# Designing a minibinder for a bacterial NFACT RNA binding domain-containing protein

Target sequence: MARRFVSPDGFTVLVGRSAADNDLLTLKLGEPRDAWLHVAAGSGSHVVVRNPEGLERLPRDTLRFAAALAVSYSKARRGGSVTVHVATCADVSKPRGLPPGKVQLRRFSSVQVSPSRED

Starting binder: MTEEEELLRFFDVLLKAGPDELTGFERAFTQMAYAIFEEDGFEEMPPFVRRLLRRIVEKVERKRR

Predicted structure:
């Protein structure tokens, strides 16, 4: 169901295909220490980076790769810089009443993705 | 040149690039883009992905001369 990619550092990166798939990926298949990424504004796929060894911090290039996927599969994929939220699946929840694909974040950090940014 | 023809040119340049011409990220990104193309076709290629591939191609071609 989810799309599967391999990061520059060898991590499995999963991208949801639909709102229901996003919920399944994030809330059921994601493990607490897996990274979770989504564009800060607008709709887009949920992106999960598998973290089987439970690293506190994933490699920078893996997070850049995952953030690029979050933008690529979002409504914000037009030009310009896009903010992407980064959290763990442990910090993502779905209160009753939210529509498919909508979640709440307990805490998160942010990264910027820009096509014109070098390195 | 059509946008699809341009994308095919990007893949021709980047998939043939030597081991030192692309960073690890640029190579992984190219492989990701090619997987999207093979699985979902040109029409499903996000414009952002095409723009970033263009930037990588420009970088490679600038270094070659």

Every structure here is computed, and each gain, loss or neutral effect is likewise an estimate rather than a measurement.

## The binder's second and third helices

Problem: Are the binder mutations Ile36Trp and Arg51Gln deleterious to binding of the target?

Solution: No; they are predicted to be advantageous, and both are kept. In helix 2, Trp36 retains the target's Tyr73 and exchanges Phe5 for Ser72. In helix 3, Arg51 lay against target Arg78 and hydrogen-bonded to its backbone, whereas Gln51 rests on Pro115. Removing a positive charge beside an arginine may help, but either mutation could be responsible.

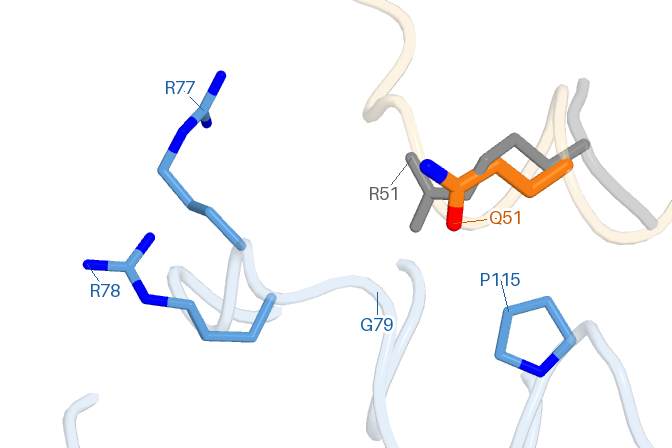
Arg51Gln near target Arg78 and Pro115, with the old side chain gray, the new one orange and target residues blue. In every panel, a dashed line is a polar contact in that particular model; the discussion ignores those that don't recur across predictions.

Problem: Is the Glu39Phe, Leu52Trp candidate a stronger binder than the best design so far?

Solution: No, it is predicted to be weaker, with no reliable placement on the target. Phenylalanine cannot reproduce Glu39's salt bridge to target Arg17, and tryptophan may be too bulky where Leu52 meets target Pro115.

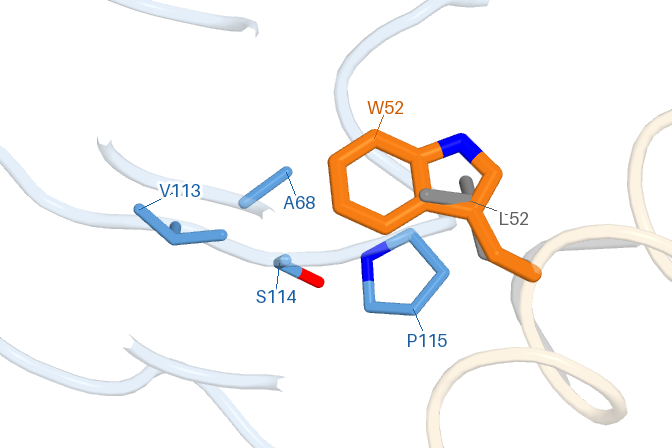
Leu52Trp beside target Ala68, Val113 and Pro115.

Problem: Suppose Phe25Glu, Met32Leu and Trp36Ala were introduced. What would happen to binding?

Solution: It would probably weaken greatly, and the binding position becomes uncertain. In helix 2, Phe25 covers target Arg64, Phe65 and Ala68, while Met32 meets target Phe5 and Leu69. Adding charge to this largely nonpolar face while trimming Trp36 plausibly undermines its packing.

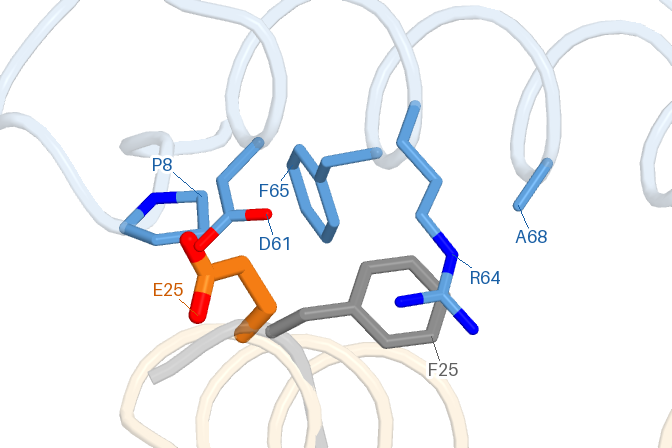
Phe25Glu, overlaid on the earlier design's pose, near target Arg64, Phe65 and Ala68.

Problem: Are Glu39Trp, Pro46Ser and Arg55Gln deleterious to binding?

Solution: Yes, severely so in the prediction, which gives no dependable complex. The bridge to target Arg17 is again removed, and helix 3 loses the arginine that lies against target Ser116. Pro46 only grazes target Ser72, though its rigidity may shape the binder's loop.

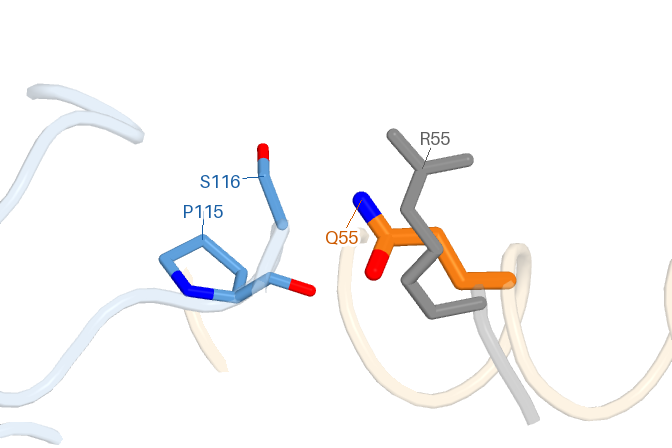
Arg55Gln beside target Pro115 and Ser116.

## Around the target's Pro8 and Phe65

Problem: Is the Phe25His, Asp40Glu candidate a stronger binder than the best design so far?

Solution: No, it is predicted to be far weaker, and its placement is unresolved. Histidine is more polar than phenylalanine and may suit target Phe65 and Ala68 poorly. Glutamate keeps the charge of Asp40, in helix 2, but its extra length could disturb the salt bridge to target Arg3.

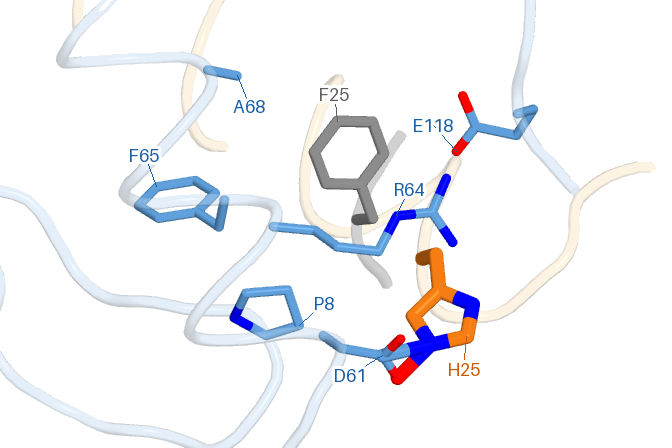
Phe25His near target Arg64, Phe65 and Ala68.

Problem: Suppose Gly24Lys, Glu39Ala and Arg62Tyr were introduced. What would happen to binding?

Solution: It would probably weaken. Binder position 24 just brushes target Pro8 with either residue, and position 62 makes no lasting contact. Ala39 gives up the bridge to target Arg17, the likeliest cause.

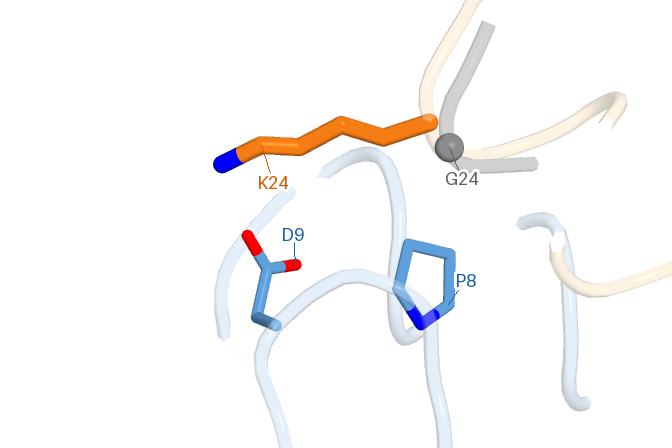
Gly24Lys beside target Pro8 and Asp9.

Problem: Are Phe25Met and Arg55His deleterious to binding?

Solution: Yes, strongly, according to a prediction that cannot settle on a bound position. Methionine is nonpolar but lacks the flat ring that lies against target Phe65. Histidine may fall short of target Ser116, which Arg55 reaches.

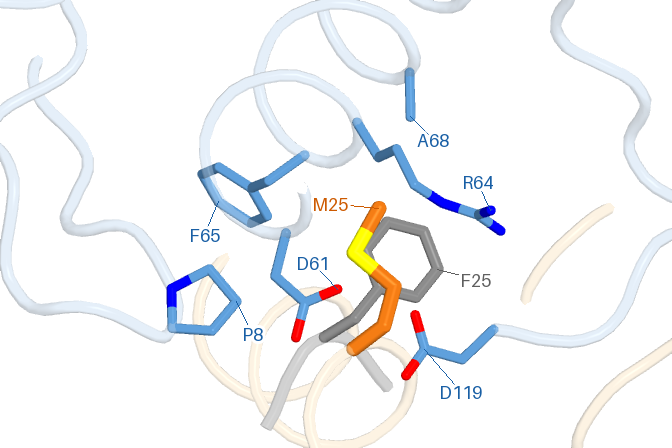
Phe25Met near target Arg64, Phe65 and Ala68.

Problem: Is the Phe25Leu, Arg55Leu candidate a stronger binder than the best design so far?

Solution: No, it is expected to be much weaker, again without a trustworthy complex. Leucine offers less surface to the patch around target Phe65, and cannot form hydrogen bonds through its side chain near target Ser116. Either change could matter.

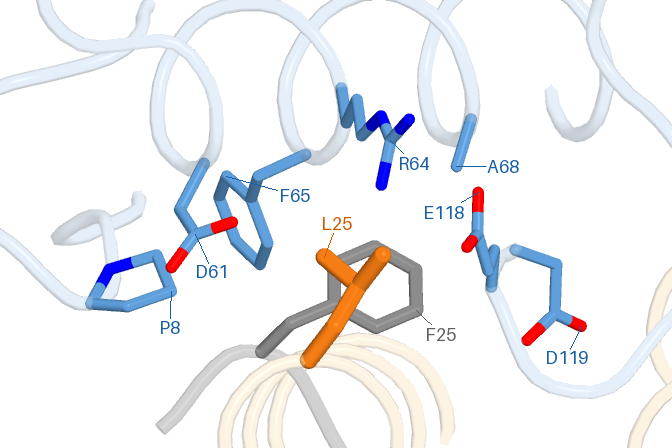
Phe25Leu near target Arg64, Phe65 and Ala68.

## From the target's Tyr73 to Pro115

Problem: Suppose Trp36Leu and Val57Ala were introduced. What would happen to binding?

Solution: It would likely improve greatly, and both mutations are kept. Leu36 holds target Tyr73 but releases Ser72, as Phe48 also releases Ser72. The binder's Met32 now reaches both of those residues, and Arg55 gains a salt bridge to target Asp119. The smaller leucine may let helix 2 settle better, although an indirect effect of Ala57, which has no stable target contact, is possible.

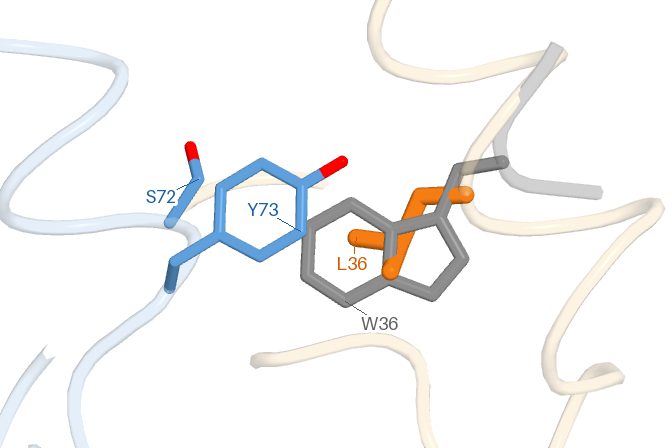
Trp36Leu beside target Ser72 and Tyr73.

Problem: Are Phe48Pro and Arg55Gln deleterious to binding?

Solution: Yes, the predicted loss is large, and no convincing complex emerges. Phe48, early in helix 3, nestles among target Ala68, Val71, Val113, Ser114 and Pro115. Proline removes that ring and may distort the helix, while neutral Gln55 cannot form the salt bridge to target Asp119.

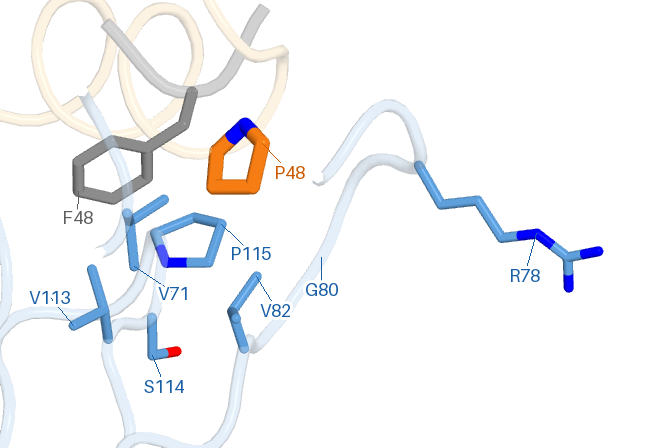
Phe48Pro near target Val71, Val113 and Pro115.

Problem: Is the Lys16Arg, Tyr34Arg candidate a stronger binder than the best design so far?

Solution: No, it is predicted to be about equivalent, and is set aside. Neither position, in helices 1 and 2 respectively, engages the target steadily before or after.

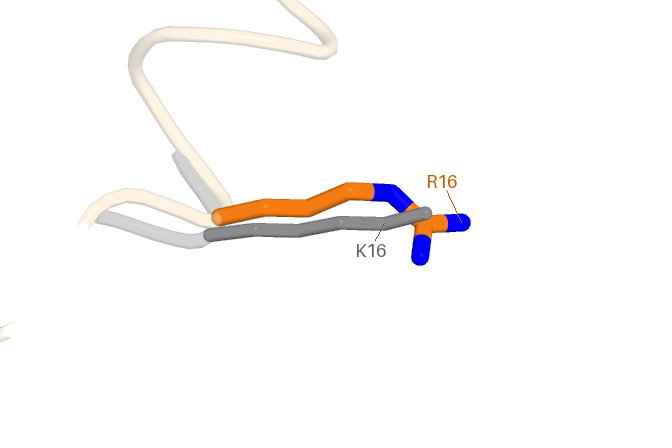
Lys16Arg, with no target residue close enough to draw.

## The nonpolar face

Problem: Suppose Phe25Ser and Leu52Ala were introduced. What would happen to binding?

Solution: It would probably weaken greatly. Ser25 leaves target Arg64, Phe65 and Ala68, instead touching Pro8 and hydrogen-bonding to Asp61. Ala52 loses target Pro115, and the binder's Phe29 and Met32 also shed contacts. New hydrogen bonds, including one from Glu39 to target Tyr73, apparently cannot repay the lost packing.

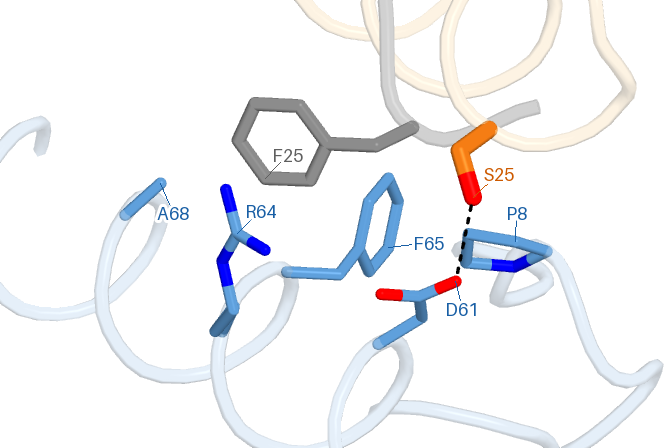
Phe25Ser near target Pro8, Asp61 and Phe65.

Problem: Are Phe25Ser and Met32Val deleterious to binding?

Solution: Yes, the computed effect is severe and leaves the placement in doubt. Besides losing the ring at position 25, the binder loses a methionine spanning target Phe5, Phe65, Leu69, Ser72 and Tyr73. Short, branched valine is unlikely to reach so far.

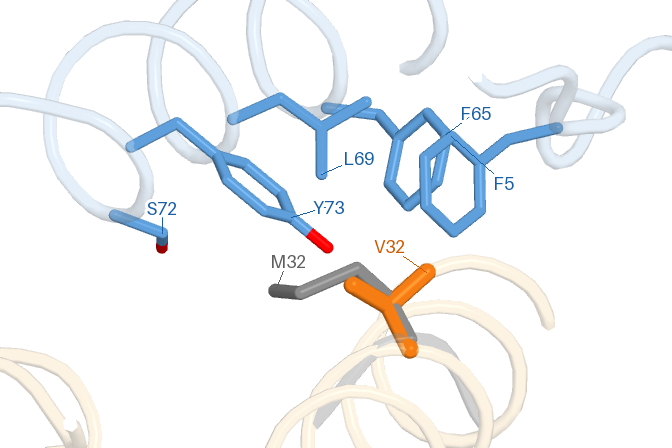
Met32Val, overlaid on the earlier design's pose, near target Phe5, Leu69 and Tyr73.

Problem: Is the Met32Leu, Leu52Val candidate a stronger binder than the best design so far?

Solution: No, it is predicted to be far weaker. Leu32 retains target Phe5, Phe65 and Leu69 but misses Ser72 and Tyr73. Val52 still touches target Pro115, yet Arg55 loses its bridge to target Asp119. Side-chain shape seems to matter even among nonpolar residues.

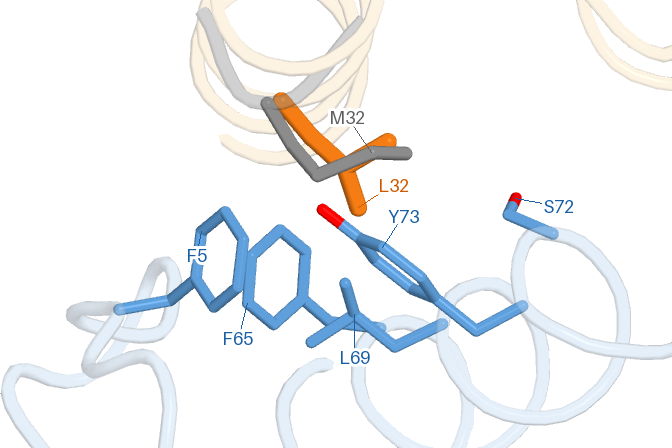
Met32Leu near target Phe5, Leu69, Ser72 and Tyr73.

Problem: Suppose Phe25Leu and Gln51Phe were introduced. What would happen to binding?

Solution: It would probably weaken a great deal. Leu25 moves from the patch around target Phe65 to Pro8 and Asp61. Phe51 only skims target Pro115, where glutamine sat snugly, and Met32 loses target Ser72 and Tyr73. A new salt bridge from binder Glu44 to target Arg77 seems insufficient compensation.

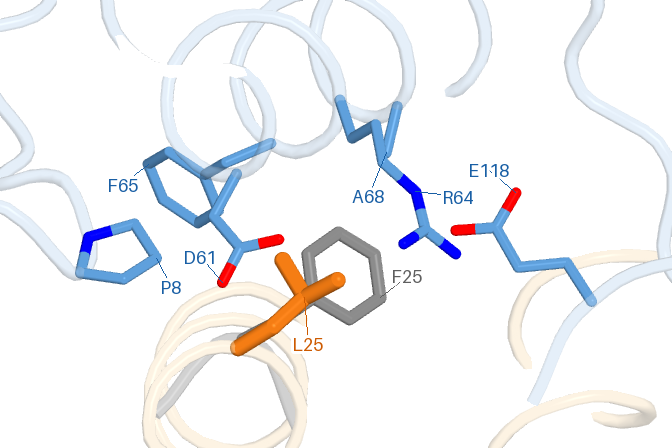
Phe25Leu near target Pro8, Asp61 and Phe65.

## Helix 2 and the adjoining loop

Problem: Are Tyr34Arg, Phe37Tyr and Lys63Arg deleterious to binding?

Solution: No; they are predicted to be advantageous, and all are kept. None of these positions contacts the target persistently, so direct contacts do not explain the gain. Elsewhere, the binder's Leu36 picks up target Ser72, and Asp40 and Glu44 form salt bridges to target Arg3 and Lys75, while Arg55 loses target Asp119.

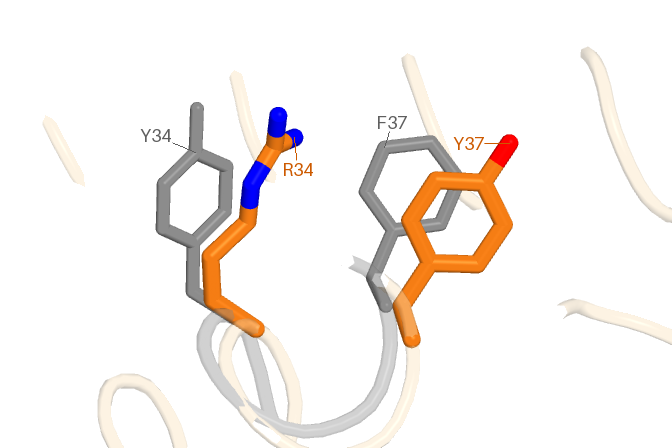
Tyr34Arg and Phe37Tyr, with no target residue close enough to draw.

Problem: Is the Leu36Asp, Glu43Lys candidate a stronger binder than the best design so far?

Solution: No, it is predicted to be much weaker, with no secure placement. Aspartate puts a charge where leucine lies against target Ser72 and Tyr73. In the loop, Glu43 lightly touches target Arg77, which might repel a lysine.

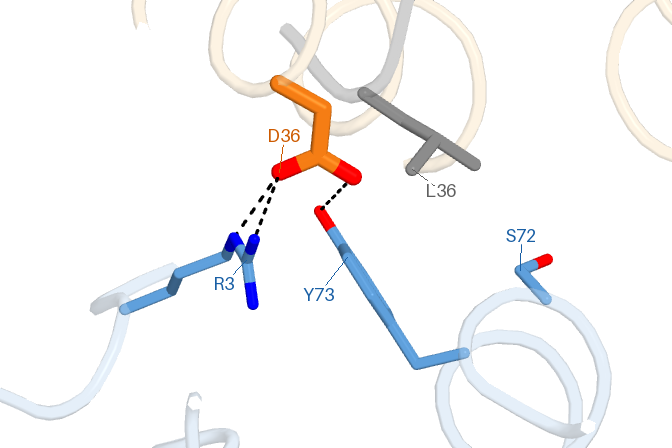
Leu36Asp near target Arg3, Ser72 and Tyr73.

Problem: Suppose Phe25Ala and Phe29Leu were introduced. What would happen to binding?

Solution: It would probably weaken sharply, and the modelled complex is unreliable. Both helix 2 rings rest on target Ala68, and Phe25 also covers Arg64 and Phe65. Smaller replacements likely leave this surface poorly filled.

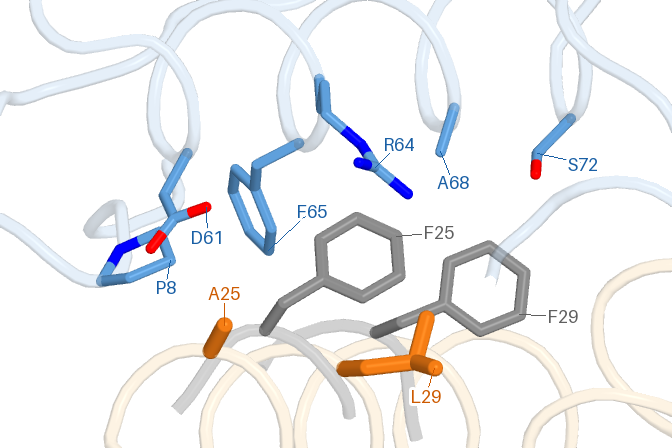
Phe25Ala and Phe29Leu near target Arg64, Phe65 and Ala68.

## What the target asks of a binder

The best design overall carries Tyr34Arg, Ile36Leu, Phe37Tyr, Arg51Gln, Val57Ala and Lys63Arg. It is predicted to bind far better than the starting binder, with a confidently modelled interface.

Final sequence: MTEEEELLRFFDVLLKAGPDELTGFERAFTQMARALYEEDGFEEMPPFVRQLLRRIAEKVERRRR

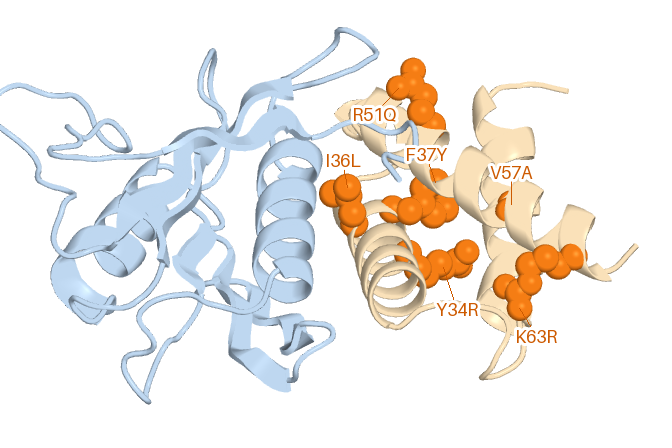
The whole final complex, with the target pale blue, the binder pale orange and side chains that differ from the start as orange spheres.

The predictions favor a nonpolar face along the target's helical stretch from Arg64 to Tyr73. This means phenylalanine at binder positions 25 and 29, long, flexible methionine at 32, and leucine at 36. Target Pro115 and its neighbors suit a phenylalanine ring at binder position 48, glutamine at 51, leucine at 52 and the long, hydrogen-bonding arginine at 55. Around the rim, the predictions favor acidic Glu39, Asp40 and Glu44 facing target Arg17, Arg3 and Lys75.

They argue against replacing Phe25, shortening Met32 or Arg55, resizing Leu52, putting proline at 48, adding charge to the nonpolar face, or removing the charge of Glu39. Because every candidate combines mutations, these preferences are inferences, best supported where changes at one position repeatedly fare poorly, as at Phe25.